Designing a nanobody against a DUF4019 domain

A lysine on one of the target's helices brings a positive charge to a site that also spans neighbouring strands and loops. The target is a DUF4019 domain-containing protein from Gammaproteobacteria, possibly just one domain of it, and the binder is a 122-residue nanobody.

Target sequence: MKKLILILSLCISSVAWANPMSGSSAAQEWLNIIDAGQYGESWQKAGSFFKSQLSQNKWESILKGIRIPLGKVTSRAELSAKKYSTLPGVPDGKYLVIQFKTEFQNKKSSTETLTLSKNSGQWLPVGYFIN

Starting nanobody: QVQLVESGGGVVQAGGSLRLSCAASGSTFIRNIMAWYRQAPGNVRRLVAAISSSGDITNYEDSVRGRFTISRDNAENTVSLQMNSLKPEDTAIYYCNVVVLGGGGIFVGDSWGQGTQVTVSS

The two are predicted to dock like this:
């Protein structure tokens, strides 16, 4: 009788590590912080390149200028998630560009673009804009 | 590196109007957020108005809403601030600011103009 079943059981029990958060999950979590008006916290949770380019106070001013006039999010759906190793005007790296179809109280048809970088070993926001 | 040159400041009586202009030049002007800030004597620099890259999202501080209008001309790489019904408390140095976005909307820095003085006499 071959002992193949015992080997399979041991392989299943040997992995106890939590998987890193996916890029889409990291994106949604960060957008939830912004949706709640916690603009300072969104800066704190952003990637190192983002923080090197913008101060926290500057980021809060940008978000107040853009998000307040739009009002609350009424719907958001992911349209695409695309990986890149190069993007124009920035260092080469591991990027995920996610686009959302988003409705706001005061703008019913918008596209949010959120870019994350994995340079630190986890997906962290490095770019955000709304059309 | 984007360079910004403000113009249109000056001295005006209360109730008057001024139009500030800011011309951007330099490397890329593909996607950016432009804004006007002001700094009154003894105060910190504060946001006055901001405009999105497409021009369709604008915001104003409460004290200027309805009196000031921010606009941009992407063909001429300019942002303007039309200031109507000016009050003595609008007296400040006005600064143009640009936040430059790279691919994917990645923030690659910001630039400031040298400032233009606006003085509103009572």
């Amino acid at each position: 009788m071959k002992k193949l079943i015992l080997i399979l059981s041991l392989c299943i029990s040997s992995v106890a590590w939590a998987n890193p958060m996916s890029g889409s999950s990291a994106a949604q979590e960060w957008l939830n912080i912004i949706d709640a008006g916690q603009y300072g916290e969104s800066w704190q949770k952003a990637g190192s390149f983002f923080k090197s380019q913008l101060s926290q106070n500057k980021w809060e001013s940008i978000l107040k200028g853009i998000r307040i006039p739009l009002g609350k999010v009424t719907s958001r759906a992911e349209l695409s998630a695309k990986k890149y190793s190069t993007l124009p005007g920035v260092p080469d790296g591991k990027y995920l560009v996610i686009q959302f179809k988003t409705e706001f109280q005061n703008k019913k048809s918008s596209t949010e673009t959120l870019t994350l970088s994995k340079n630190s070993g986890q997906w962290l926001p490095v770019g955000y804009f709304i059309n | 590196q984007v360079q910004l040159v403000e113009s249109g400041g000056g001295v005006v009586q209360a109730g008057g109007s001024l139009r500030l202009s800011c011309a951007a030049s330099g490397s890329t002007f593909i996607r950016n957020i432009m804004a006007w800030y002001r700094q009154a004597p003894g105060n910190v620099r504060r946001l006055v108005a901001a405009i999105s890259s497409s021009g369709d999202i604008t915001n104003y501080e409460d004290s200027v809403r309805g009196r000031f209008t921010i606009s941009r001309d992407n063909a001429e790489n300019t942002v303007s601030l039309q200031m109507n019904s000016l009050k003595p408390e609008d007296t400040a140095i006005y600064y143009c600011n640009v936040v430059v976005l790279g691919g994917g909307g990645i923030f690659v820095g910001d630039s400031w103009g040298q400032g233009t003085q606006v003085t509103v006499s009572s």

All structures and binding outcomes here come from computer prediction, and none is measured. Residues are numbered sequentially along each chain, not by an antibody scheme. Each candidate makes one mutation in the running best, initially the starting nanobody, and is compared with it.

Candidate 1. In the binder's CDR3 loop, the backbone of G104 hydrogen-bonds to target T115. What follows from G to D at position 104? Prediction: the modelled interface deteriorates sharply, and no reliable binding pose emerges. Aspartate probably brings bulk and charge where there is little room for either.

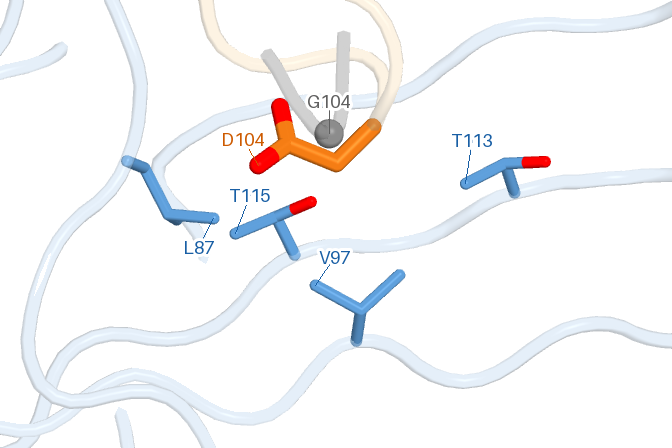
G to D at position 104 near target L87, V97, T113 and T115, with the old side chain gray, the new one orange and target residues blue. The close-ups each come from a single predicted structure, whose polar contacts are dashed; the text follows the consensus of the predictions, so the two can differ.

Candidate 2. Binder F107, also in CDR3, rests against target F50, L54 and W59. How does F to W at position 107 fare? Prediction: the modelled interface deteriorates. Tryptophan keeps target L54 and W59, trades F50 for I62 and bonds to the Y128 backbone, but binder N59 and V99 each lose a contact. The larger ring may nudge the nanobody out of position.

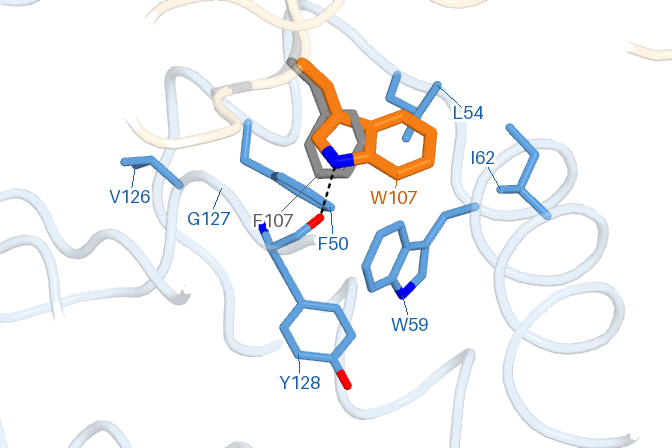
F to W at position 107, with target F50, L54, W59, I62 and Y128.

Candidate 3. Binder L101 in CDR3 lies against target F129. What does L to F at position 101 do? Prediction: the modelled interface improves, making this the running best. The ring touches both I62 and F129 on the target. Bridging these hydrophobic residues apparently outweighs the contacts lost at binder G103 and I106.

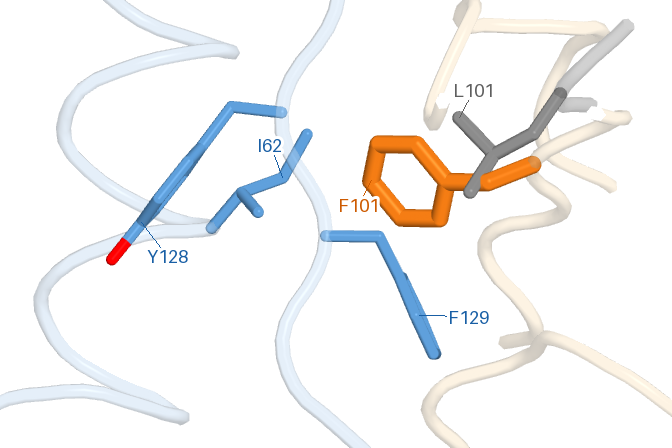
L to F at position 101, with target I62, Y128 and F129.

Candidate 4. With binder F101 spanning target I62 and F129, what comes of F to N at position 101? Prediction: a large deterioration of the modelled interface. Asparagine makes no lasting contact, and although some contacts appear elsewhere, binder G105 loses its backbone bond to target Y128. A short polar group seems poorly suited to this greasy patch.

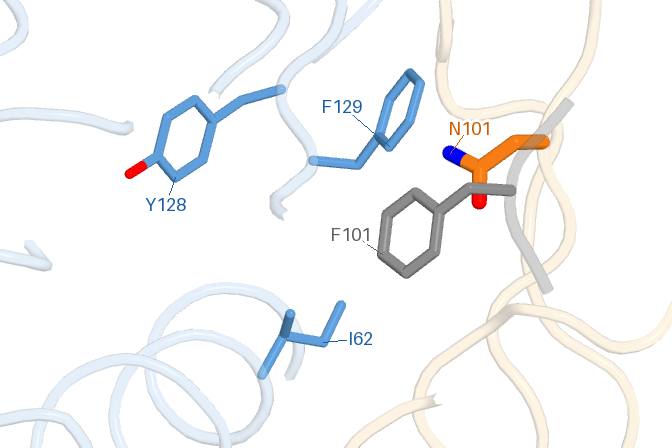
F to N at position 101, with target I62, Y128 and F129.

Candidate 5. Binder G105 in CDR3 forms a backbone-to-backbone hydrogen bond with Y128 on a target strand. What is the effect of G to T at position 105? Prediction: the modelled interface deteriorates severely, leaving no dependable pose. Branched threonine may crowd the strand or disfavor a backbone shape that glycine adopts easily.

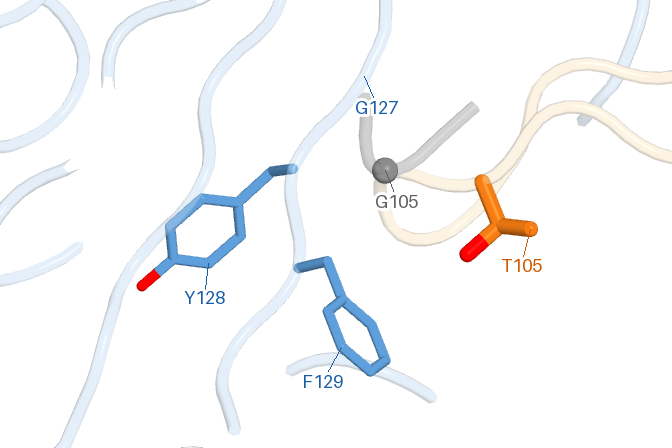
G to T at position 105, with target G127, Y128 and F129.

Candidate 6. Binder D110 in CDR3 lies against target K58 and forms a salt bridge with it. What happens with D to G at position 110? Prediction: the modelled interface deteriorates greatly, and the nanobody cannot be placed with confidence. Glycine removes the lysine's charge partner and may also loosen the loop.

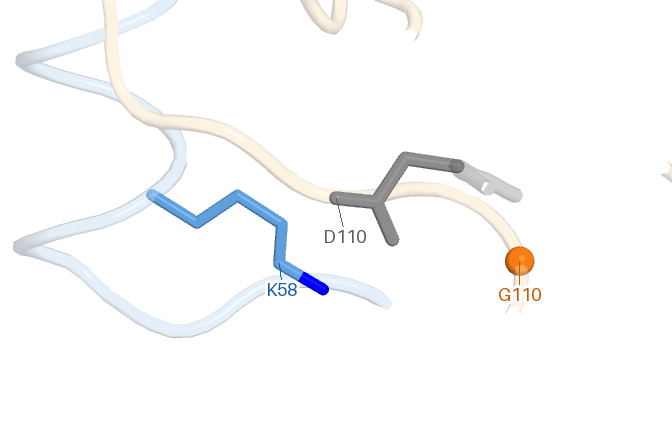
D to G at position 110, overlaid on the earlier design's pose, with target K58.

Candidate 7. In the running best, binder F107 touches target Q53 and L54. Where does F to Y at position 107 lead? Prediction: the modelled interface is essentially unchanged, so phenylalanine stays. Tyrosine touches the same residues, suggesting that the ring does the work and the hydroxyl is merely tolerated.

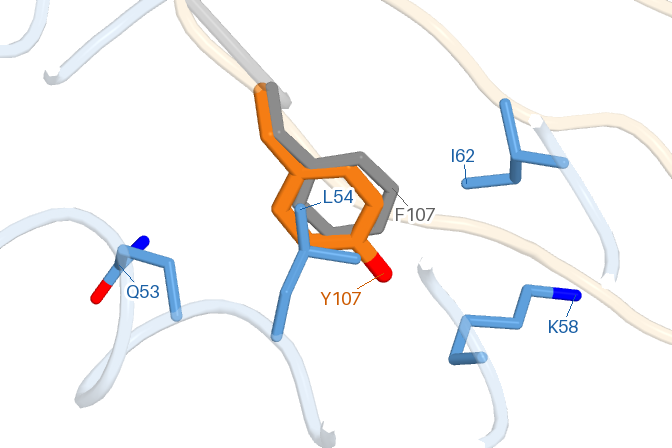
F to Y at position 107, with target Q53, L54, K58 and I62.

Candidate 8. Binder I57 in CDR2 sits against target P69, L70 and K107. What about I to S at position 57? Prediction: here the modelled interface deteriorates steeply. Serine only grazes target L70 and K107, and binder F101 loses target I62. Isoleucine's nonpolar bulk probably steadies this side of the complex.

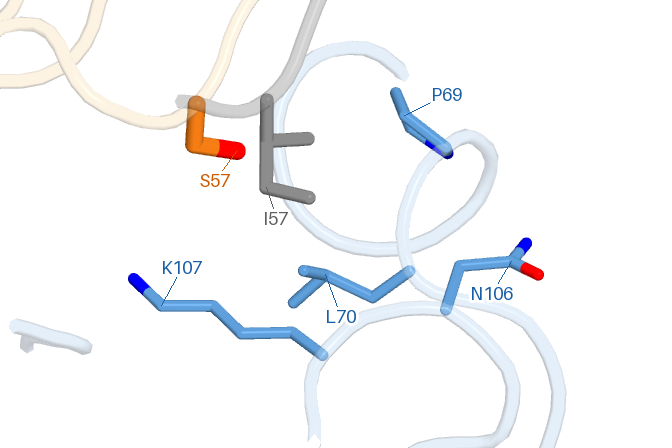
I to S at position 57, with target P69, L70, N106 and K107.

Candidate 9. Binder F101 still contacts target I62 and F129. How does the complex respond to F to Y at position 101? Prediction: the modelled interface deteriorates. Tyrosine keeps F129 but loses I62, while other contacts shift in both directions. The hydroxyl may prevent the ring from settling between the two hydrophobic residues.

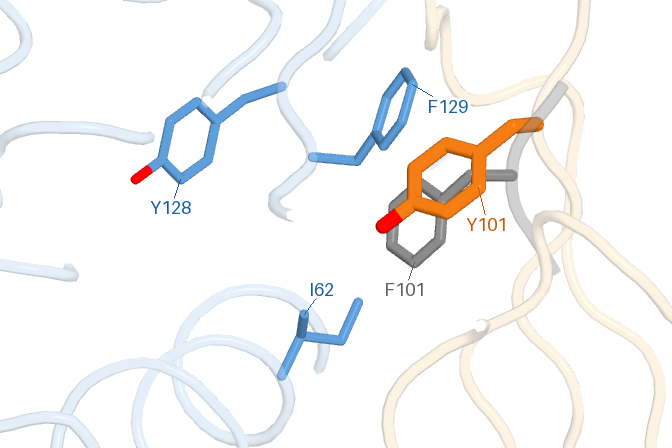
F to Y at position 101, with target I62, Y128 and F129.

Candidate 10. Binder G103 in CDR3 has no consistent target contact in the running best. What results from G to F at position 103? Prediction: an improvement in the modelled interface, and a new running best. The ring lies against target Y84 and L87, although binder I106 lets go of target T115 and V126. Covering this additional hydrophobic surface likely explains the gain.

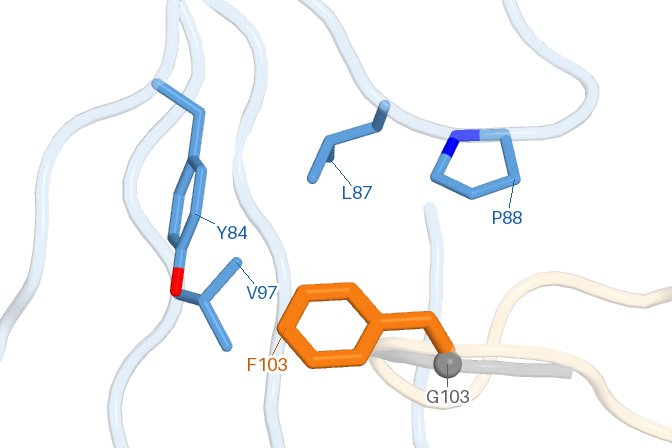
G to F at position 103, with target Y84, L87, P88 and V97.

Candidate 11. Next to the new ring, binder G104 retains its backbone bond to target T115. What does G to L at position 104 bring? Prediction: the modelled interface deteriorates heavily. Leucine keeps the bond and touches target L87 and V97, but binder F103 loses both its partners. Taken with the aspartate result, this suggests that a side chain here gets in the way, whether charged or nonpolar.

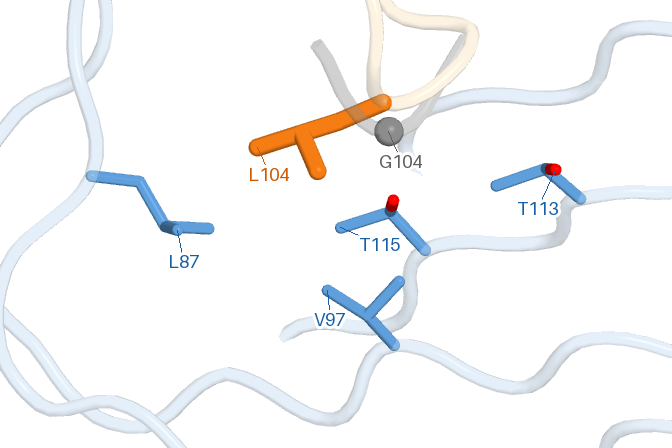
G to L at position 104, with target L87, V97, T113 and T115.

Candidate 12. Binder I33 in CDR1 meets I66 on a target helix. What follows from I to G at position 33? Prediction: a major deterioration of the modelled interface, with no trustworthy pose. Removing the side chain probably leaves a gap in the hydrophobic packing.

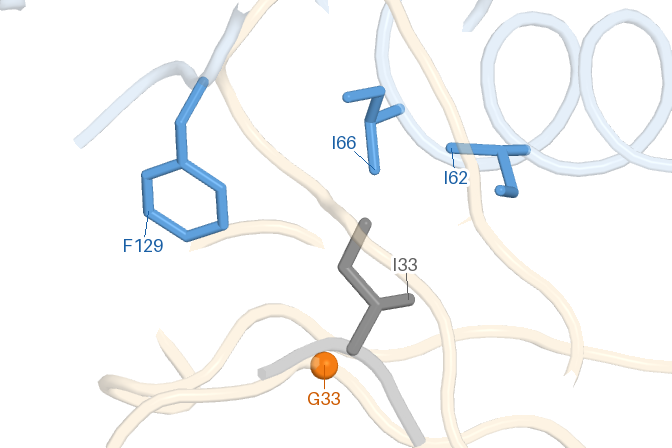
I to G at position 33, overlaid on the earlier design's pose, with target I62, I66 and F129.

Candidate 13. Binder F107 continues to lean on target Q53 and L54. How does F to N at position 107 turn out? Prediction: the modelled interface deteriorates drastically, and the pose becomes uncertain. A small amide presumably cannot replace the ring's broad nonpolar face.

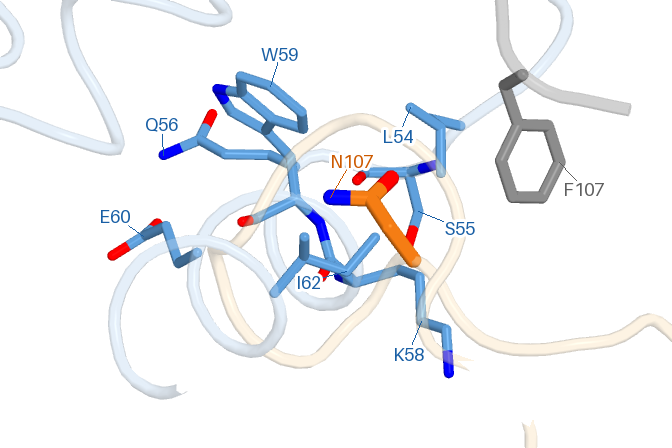
F to N at position 107, overlaid on the earlier design's pose, with target L54, K58, W59 and I62.

Candidate 14. Starting from that same ring against target Q53 and L54, what does F to G at position 107 do? Prediction: the modelled interface again deteriorates sharply, without a convincing pose. Since glycine adds no polar side chain, losing the ring seems sufficient to do the damage.

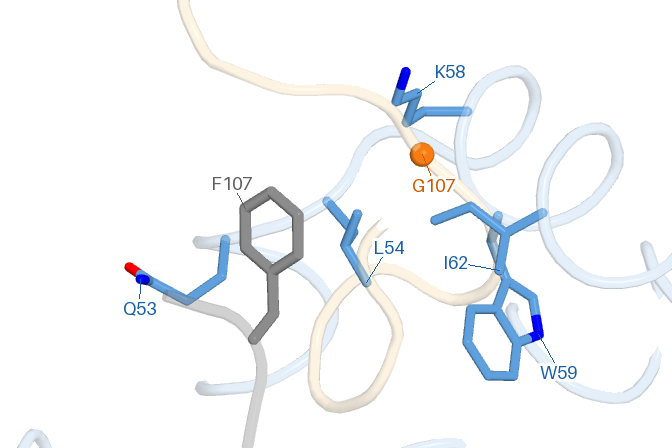
F to G at position 107, overlaid on the earlier design's pose, with target Q53, L54, K58, W59 and I62.

Candidate 15. Binder D110 still pairs with target K58, and the running best now includes F103. What happens with D to G at position 110 in this setting? Prediction: as before, the modelled interface deteriorates greatly and no reliable pose appears. The added packing at binder F103 apparently cannot make up for the missing aspartate.

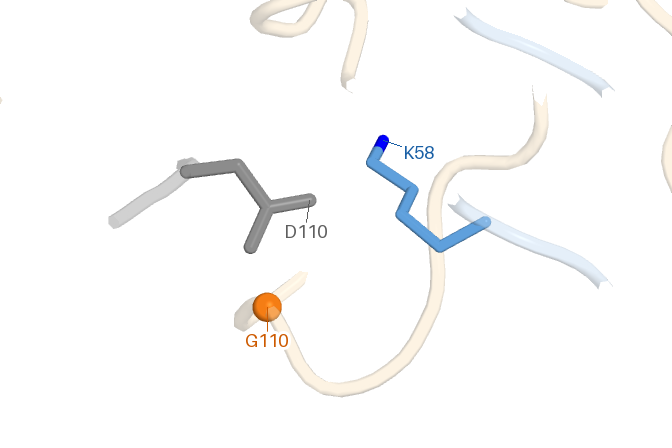
D to G at position 110 in the F103 design, overlaid on the earlier design's pose, with target K58.

Candidate 16. Given that same salt bridge to target K58, what comes of D to F at position 110? Prediction: the modelled interface deteriorates, though less than with glycine. The ring just brushes the lysine. A side chain may help preserve the loop's shape, but this one offers no opposite charge.

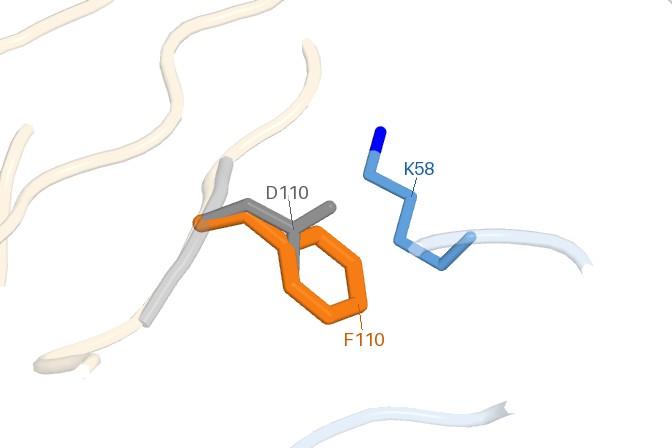
D to F at position 110, with target K58.

Candidate 17. Binder N59 in CDR2 hydrogen-bonds to the backbone of target K64 and touches G65 and P69. What is the effect of N to H at position 59? Prediction: the modelled interface improves, and this becomes the running best. Histidine gives up the bond but lies along target K64, G65, I68 and P69. Binder framework residue Y37 also gains a hydrogen bond to target K58 and contact with S61. The flat ring may seat the nanobody more snugly on the helix.

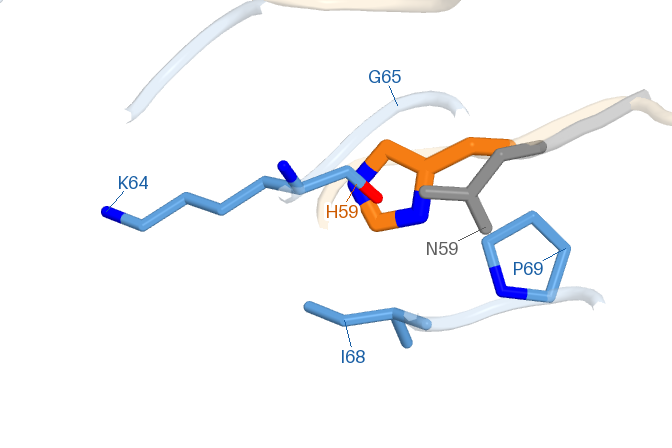
N to H at position 59, with target K64, G65, I68 and P69.

Candidate 18. Binder N97 in CDR3 hydrogen-bonds to target K58. Where does N to R at position 97 lead? Prediction: a deterioration of the modelled interface. Arginine puts a positive charge beside the lysine, and binder Y37 and A50 lose their contacts with the helix, although binder F103 gains target P88. Repulsion and crowding are the likely causes.

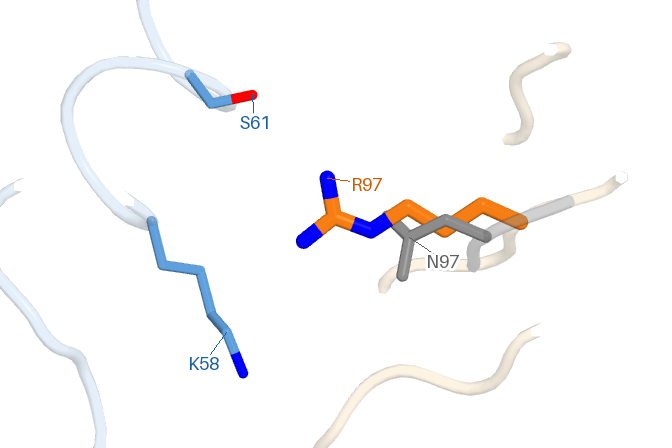
N to R at position 97, with target K58 and S61.

The best design overall is candidate 17, which carries L to F at position 101, G to F at position 103 and N to H at position 59. Its modelled interface is confidently predicted and improves greatly on the starting one.

Final nanobody: QVQLVESGGGVVQAGGSLRLSCAASGSTFIRNIMAWYRQAPGNVRRLVAAISSSGDITHYEDSVRGRFTISRDNAENTVSLQMNSLKPEDTAIYYCNVVVFGFGGIFVGDSWGQGTQVTVSS

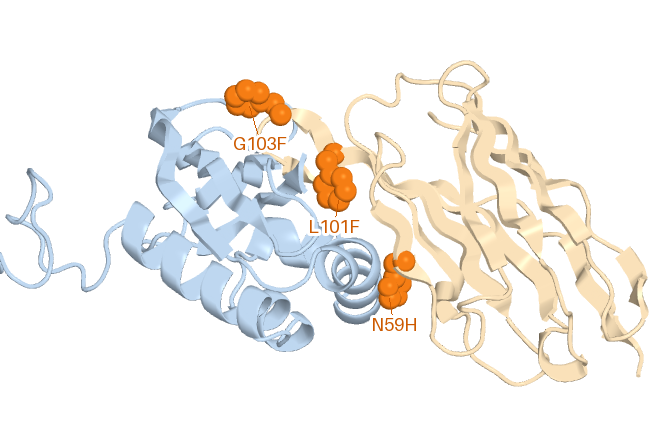
The whole final complex, with the target pale blue, the binder pale orange and side chains that differ from the start as orange spheres.

Against this target, the predictions favor hydrophobic coverage combined with polar partners for one lysine. In CDR3, they favor phenylalanine at binder position 101 to bridge target I62 and F129, phenylalanine at 103 to cover target Y84 and L87, and phenylalanine or tyrosine at 107 against target Q53 and L54. Along the helical surface, they favor isoleucines at binder positions 33 and 57, and histidine at 59. Target K58 is best met by binder D110 and N97, with Y37 adding a hydrogen bond.

The predictions also favor keeping glycine at binder positions 104 and 105, where the backbone bonds to target T115 and Y128. They weigh against shrinking the hydrophobic anchors, placing polar groups at binder position 101 or tryptophan at 107, and removing the negative charge or adding a positive one beside target K58.